# Side-chain substitutions in a minibinder against an RNA 2',3'-cyclic phosphodiesterase

The target was an RNA 2',3'-cyclic phosphodiesterase from Candidatus Roizmanbacteria, or possibly one domain of it. Its binding site spanned exposed strands, neighbouring loops and flanking helices. All structures and effects on binding were computed, not measured.

Target sequence: MRLFLGVSIPNESTKQMRTSIEAIKNEYPEFDWIPEENYHLTIFFFGERSEDKIPDMIEGIEQTIFDLDQTQLSMSRLGLFVKKGITMHVAYERNKTIEIIHDRIISILGSQTPQMHDIYIPHTTVAKYKLPSKQQYFHLKKKIQKISIDIEFQLDTLHLYESVSKKPFPEYRIIHTFHLQ

Starting binder, 66 residues: NNNVDIEAVIEAFKRKYRDKIYSLPSKKLQAVAELLTWPKGLRDEGIKSAEELLRYLEKEGYIPKQ

Co-folded model of the target and the binder:
């Protein structure tokens, strides 16, 4: 099972995102625009795990959050990652709570995780596209810089998700729900 | 010319300078992280080591000089 710990985006925040990106979405219909039902913030990607490990993972995740209060998350701009292609995303302001959870997962569940050395950048993917030329990248970057994002919501629950391969987009299934204090 | 494994350079940079990257203001942290996702852009700058990548980021104003 392909598993990750994540945050669902509230319906009201999704509406605000839709309004904010409407113009860029109309200008770039050739991008693979992520369906709104798939919007999420990933805290930690576990990758492939066997089903019999899930109870231990649930217990380990409870240990990462047992003393953490609810917090506010703030989406503040659009950004671009360019690994195998463009990933257009909504970036978040830094939040101590999700950074603590991410780092504690490494400590408690950690030696099998590829994120051990990564830089954790919280984001919500809204579109994907093929690898750009340098000129295409900077042109797109200038366009998205003109778009204002100022969307806040309460983080009160986390989900352990299964990512199920489906076309054209994966399906995300909630395996377990966790509550912050 | 002879290609450096820029992806290995980026991974070495992340391991070596993780704490320094996380000490940055949010906007600079995000800008650095986005730049690190584009190996071709960094290869085109002639970066061959984690130390050269740090120097490049200092020169460009992403990371303050020591």

The binder's first helix lay against the target loop around Ile119, while its second crossed the strands from target Arg77 to Phe81. Each variant was compared with the parent sequence, meaning the best design up to that point.

## The second helix and the target strands

With Tyr22→Trp and Glu34→Tyr, the binder may well have bound far less avidly, and no reliable pose emerged. Binder Tyr22 had packed against target Ile119 and hydrogen-bonded to the Tyr120 backbone, while binder Glu34 had paired with target Arg77. The larger rings removed a hydroxyl from one position and a charge from the other, and either loss could have mattered.

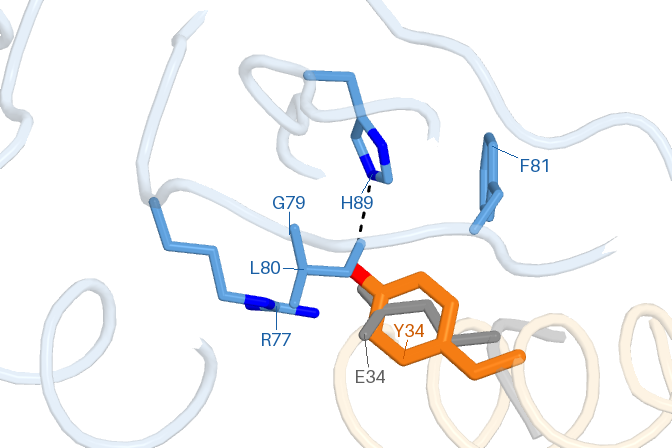
Glu34→Tyr near target Arg77, Phe81 and His89, with the old side chain gray, the new one orange and target residues blue. Only one of the repeated predictions is pictured each time, with dashes for its possible hydrogen bonds; the discussion ignores those that don't recur across predictions.

With Thr37→Ser and Trp38→Asn, the modelled binder held the target far more firmly, and this variant became the parent sequence. Binder Ser37 kept threonine's contact with target Phe81 and its hydrogen bonds to the Val82 and Lys83 backbone. Binder Asn38 retained target Val82 but gave up Lys134, Tyr137 and Phe138. New contacts from binder Ser26 and Gln30 to target Glu93, Arg94 and Ala91 suggested that the helix had settled differently, although neither substitution could be credited alone.

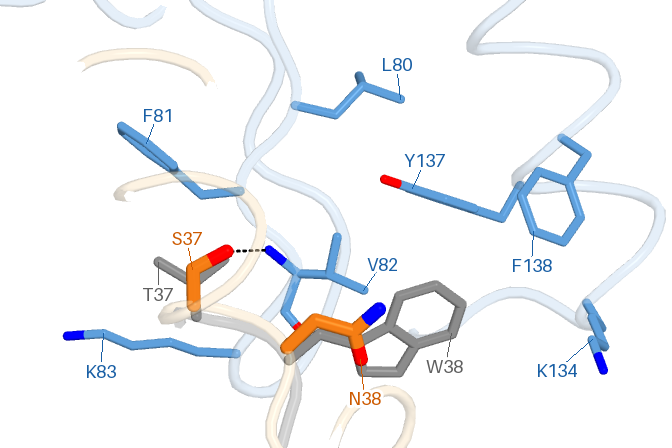
Thr37→Ser and Trp38→Asn with target Phe81, Val82, Lys83, Tyr137 and Phe138.

According to the structural model, Ile21→Val, Leu24→Trp and Glu34→Thr greatly decreased binding, leaving the binder's placement uncertain. Valine shortened a side chain that had rested on target Ile119, and tryptophan added bulk where the binder backbone bonded to target Arg94. Threonine could not reproduce the salt bridge to target Arg77.

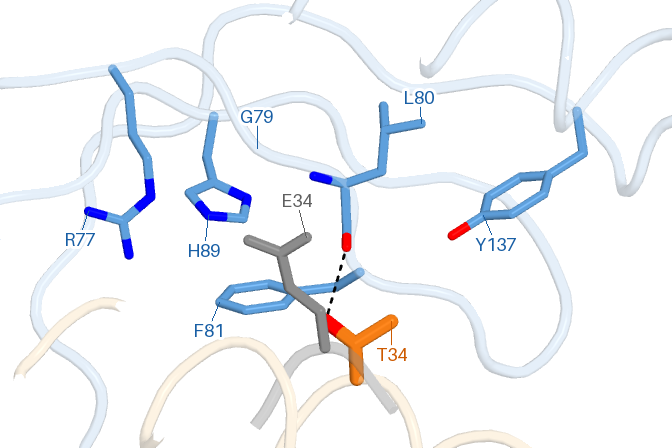
Glu34→Thr beside target Arg77, Leu80, Phe81 and His89.

## Polar contacts along both helices

With Arg15→Ser, Arg18→His, Ser23→Tyr and Gln30→Asn, the binder was expected to bind far less avidly and had no dependable pose. Binder Arg15 had lain against target His117, and binder Ser23 had only grazed target Arg94. Binder Gln30 had hydrogen-bonded to target Arg77 and the Tyr92 backbone. Replacing binder Arg18 with shorter, mostly neutral histidine plausibly cost its salt bridge to target Asp103.

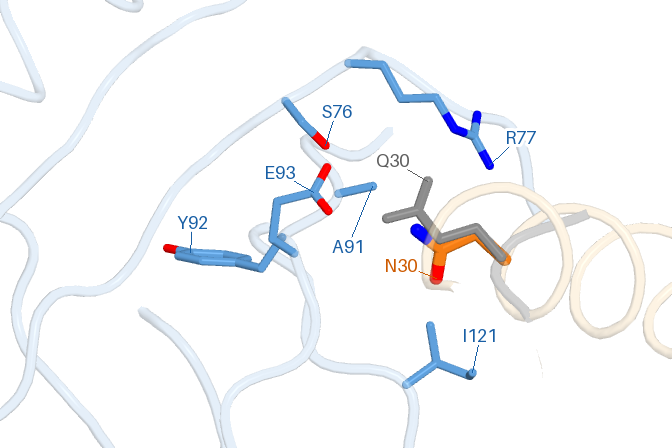
Gln30→Asn near target Arg77, Ala91 and Tyr92.

With Tyr22→Ala, Gln30→Asp, Glu34→Asp and Ser37→Asp, the predicted hold was far weaker, and no convincing complex formed. Alanine removed the ring beside target Ile119, and Asp34 shortened the binder's reach toward target Arg77. Binder residues 30 and 37 had hydrogen-bonded to the target backbone, where carboxylates would be poor partners for carbonyl oxygens.

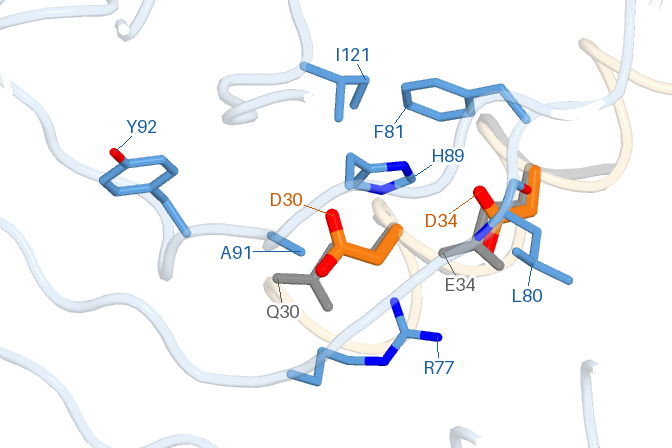
Glu34→Asp and Gln30→Asp superimposed on the parent pose, with target Arg77, Phe81 and Tyr92.

## The hydrophobic patch and the flanking target helix

According to the structural model, Leu29→Phe, Gln30→Asn, Gly41→Tyr and Leu57→Met increased binding, and all four were carried forward. Binder Phe29 kept leucine's contacts with target Arg94 and Ile121 and also reached Ile119. Binder Tyr41 met target Phe138, which glycine had not engaged, while binder Met57 stayed off the interface. The added aromatic packing probably helped. Binder Asn30 lost target Arg77 and Ala91 but kept the Tyr92 backbone bond, so this substitution, also present in the Arg18→His variant, could be tolerated.

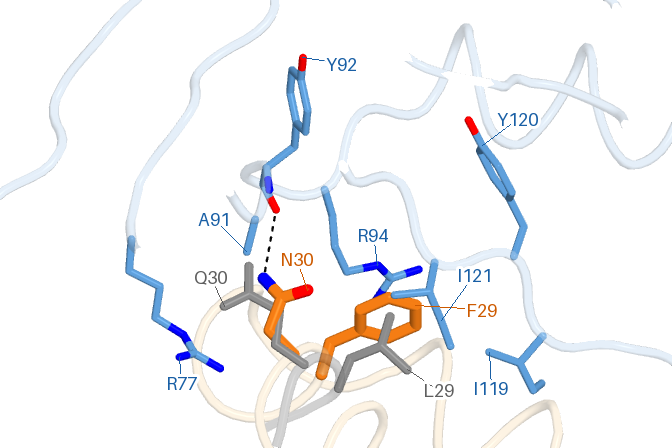
Gln30→Asn and Leu29→Phe with target Tyr92, Arg94, Ile119 and Ile121.

With Glu11→Arg, Leu24→Ala, Phe29→Ile and Tyr41→Ile, avidity was predicted to fall sharply. Binder Ile29 no longer reached target Ile119, and binder Lys14 and Arg18 also lost that residue. Binder Ala24 lacked the backbone hydrogen bond to target Arg94. Binder Ile41 touched target Tyr137 as well as Phe138, and position 11 remained out of contact. Looser packing around target Ile119 and Arg94 was a plausible cause.

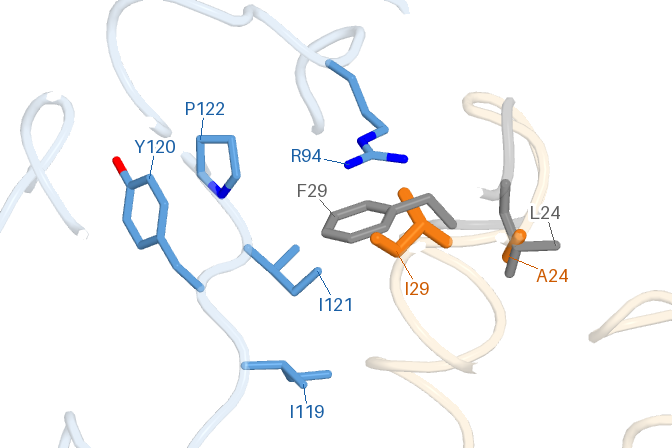
Phe29→Ile and Leu24→Ala near target Arg94, Ile119 and Ile121.

With Lys14→Glu and Phe29→Glu, the computed grip weakened greatly, and the binder could not be placed reliably. Binder Lys14 had formed a salt bridge with target Asp118, which glutamate would repel. The other substitution put a charge where phenylalanine had covered target Ile119 and Ile121, probably at a high cost in desolvation.

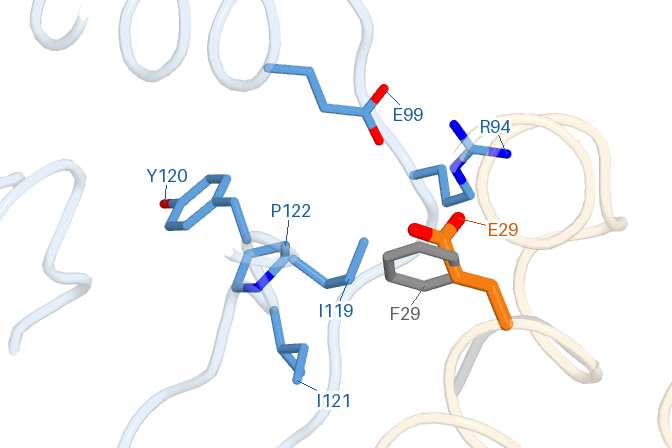
Phe29→Glu superimposed on the parent pose, with target Arg94, Ile119 and Ile121.

## The charged flanks

According to the structural model, Arg18→Lys, Tyr22→Lys and Glu34→Lys greatly decreased binding, and no pose was well supported. Binder Lys18 kept the charge facing target Asp103 but lacked arginine's broad hydrogen-bonding group. Binder Lys22 removed the ring from target Ile119, and binder Lys34 likely turned attraction to target Arg77 into repulsion.

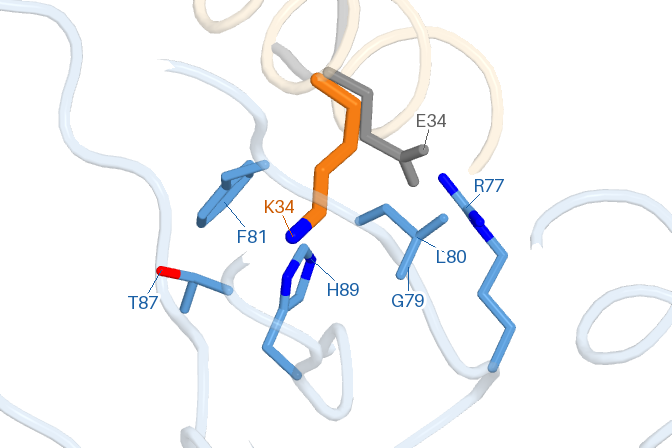
Glu34→Lys superimposed on the parent pose, with target Arg77, Phe81 and His89.

With Arg18→Lys, Ala33→Phe, Glu34→Asp and Asn38→Met, the binder may well have bound much less avidly, and its position was unresolved. Although charges were conserved, the geometry of the salt bridges to target Asp103 and Arg77 may not have been. Binder Ala33 had sat against target Ile121, perhaps leaving no room for a ring, while binder Asn38 had touched only target Val82.

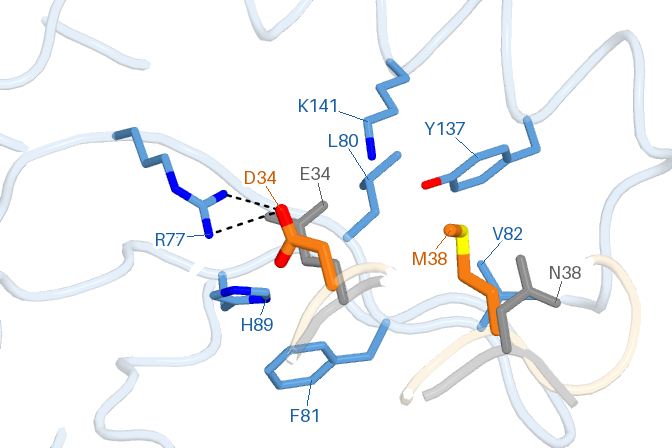
Glu34→Asp and Asn38→Met with target Arg77, Phe81, Val82 and Tyr137.

## The loop contacts

With Arg15→His and Leu24→Phe, the modelled binder held the target far less firmly. Binder His15 packed against target His117, which arginine had only brushed in the parent sequence, and binder Phe24 preserved the backbone bond to target Arg94. Elsewhere, binder Lys40 gained target Leu131, and binder Ser37 lost its bond to the target Val82 backbone. These modest changes did not explain so large a decline.

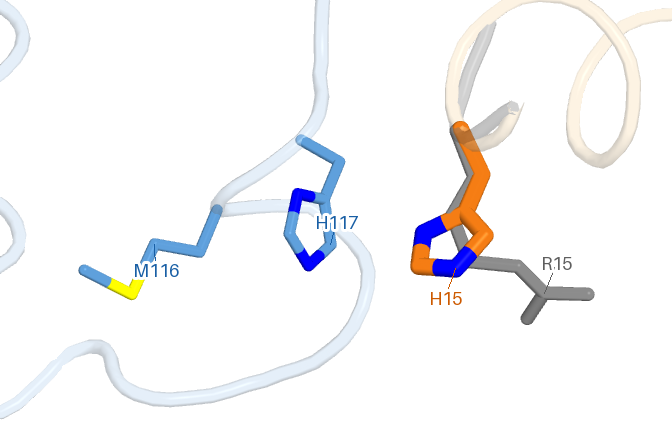
Arg15→His beside target Met116 and His117.

According to the structural model, Tyr22→Phe, Ser37→Ala and Pro39→Arg sharply reduced binding and left no credible pose. The first two removed hydroxyls that had probably supplied the hydrogen bonds to the backbone of target Tyr120 and Val82, respectively. Arginine replaced a rigid proline resting on target Lys83, bringing like charges together.

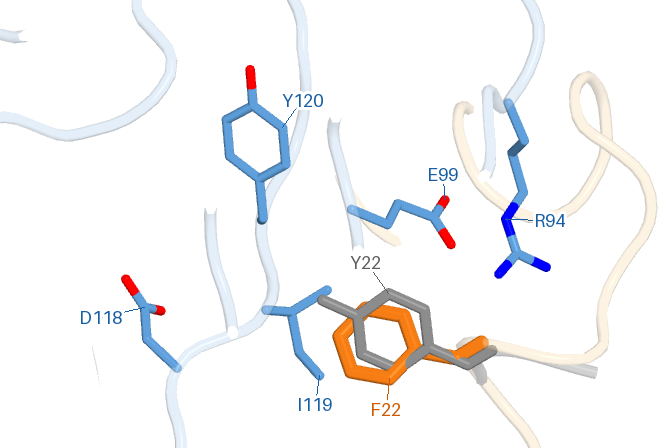
Tyr22→Phe superimposed on the parent pose, with target Arg94, Ile119 and Tyr120.

With Glu11→Ala, Lys20→Leu and Asn38→Trp, the binder was predicted to bind more avidly, and this variant became the parent sequence. Binder positions 11 and 20 made no steady target contact before or after. The restored Trp38 reached beyond target Val82 to Lys134, Tyr137 and Phe138, and binder Glu34 gained a salt bridge to target Lys141. Tryptophan's packing was the likeliest contributor, hinting that the earlier gain on removing it owed more to Thr37→Ser, although neither was tested alone.

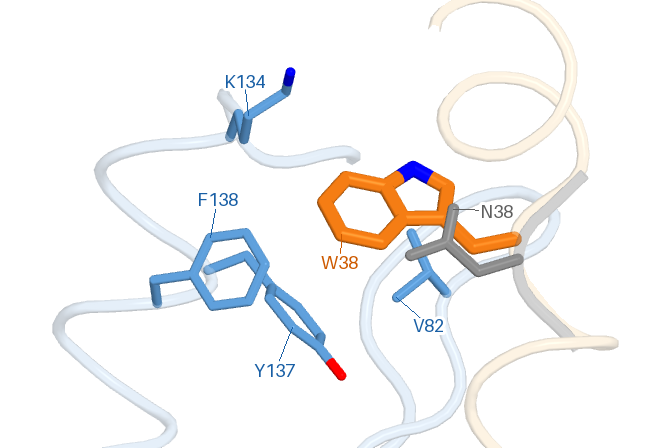
Asn38→Trp with target Val82, Lys134, Tyr137 and Phe138.

With Ser23→Trp, Leu24→Glu and Ser26→Tyr, the computed hold was much weaker, and no trustworthy pose remained. Binder Ser23 had skirted target Arg94, and the binder backbone at Leu24 had bonded to it. Binder Ser26 had hydrogen-bonded to target Glu93 and the Arg94 backbone. Two large rings may have crowded this close approach.

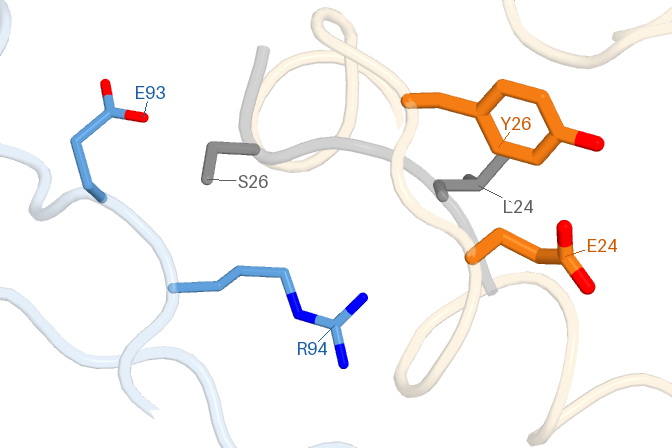
Ser26→Tyr and Leu24→Glu superimposed on the parent pose, with target Glu93 and Arg94.

According to the structural model, Asn30→Pro and Trp38→Leu greatly decreased binding, leaving the complex ill defined. Proline removed the amide facing the target Tyr92 backbone and probably distorted the second helix. Leucine offered less surface to target Tyr137 and Phe138, but the still smaller asparagine had been tolerated there, making proline the stronger suspect.

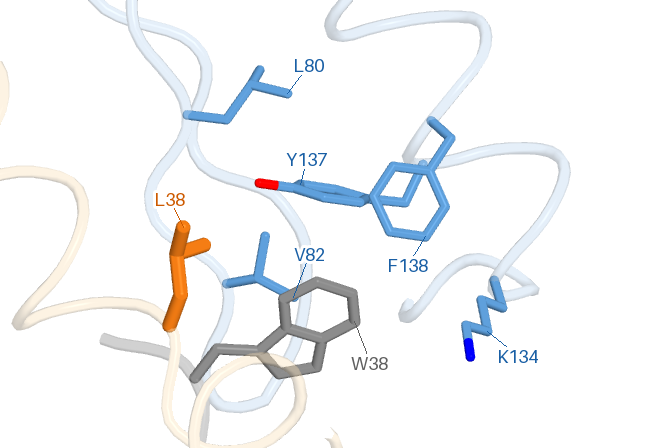
Trp38→Leu near target Val82, Lys134, Tyr137 and Phe138.

## The assembled interface

The best design overall carried Glu11→Ala, Lys20→Leu, Leu29→Phe, Gln30→Asn, Thr37→Ser, Gly41→Tyr and Leu57→Met, with Trp38 restored. Its interface was modelled confidently, and it was predicted to bind far better than the starting binder.

Final binder sequence: NNNVDIEAVIAAFKRKYRDLIYSLPSKKFNAVAELLSWPKYLRDEGIKSAEELLRYMEKEGYIPKQ

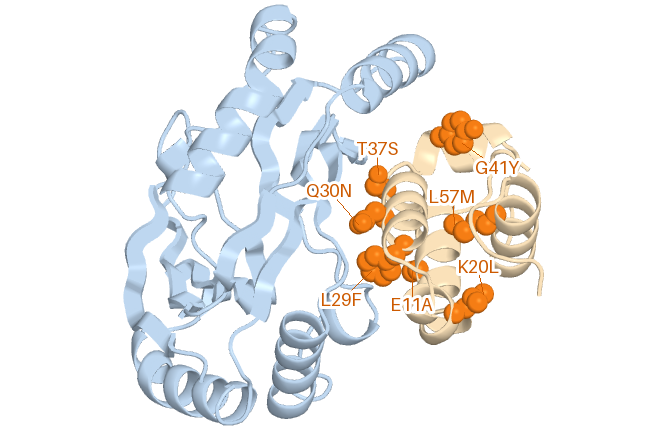
The whole final complex, with the target pale blue, the binder pale orange and side chains differing from the start as orange spheres.

Because substitutions were always combined, individual preferences remained inferences. The predictions favored covering target Ile119 and Ile121 with binder Ile21, Tyr22, Phe29 and a small Ala33. They also favored aromatic side chains at binder positions 38 and 41 against target Phe138, although tryptophan was not essential.

Among polar contacts, they favored positive binder Lys14 and Arg18 opposite target Asp118 and Asp103. Binder Glu34 lay across the strands and paired with target Arg77 or, in the final complex, Lys141. Neutral hydrogen-bonding side chains suited the exposed target backbone: tyrosine at binder position 22, serine at 26 and 37, and an amide at 30.

Every variant replacing binder Arg18, Tyr22, Leu24 or Glu34 fared far worse in the predictions, even when the change was conservative. Reversed charges, a charge on the isoleucine patch, added bulk near target Arg94 and proline within the second helix were likewise disfavored.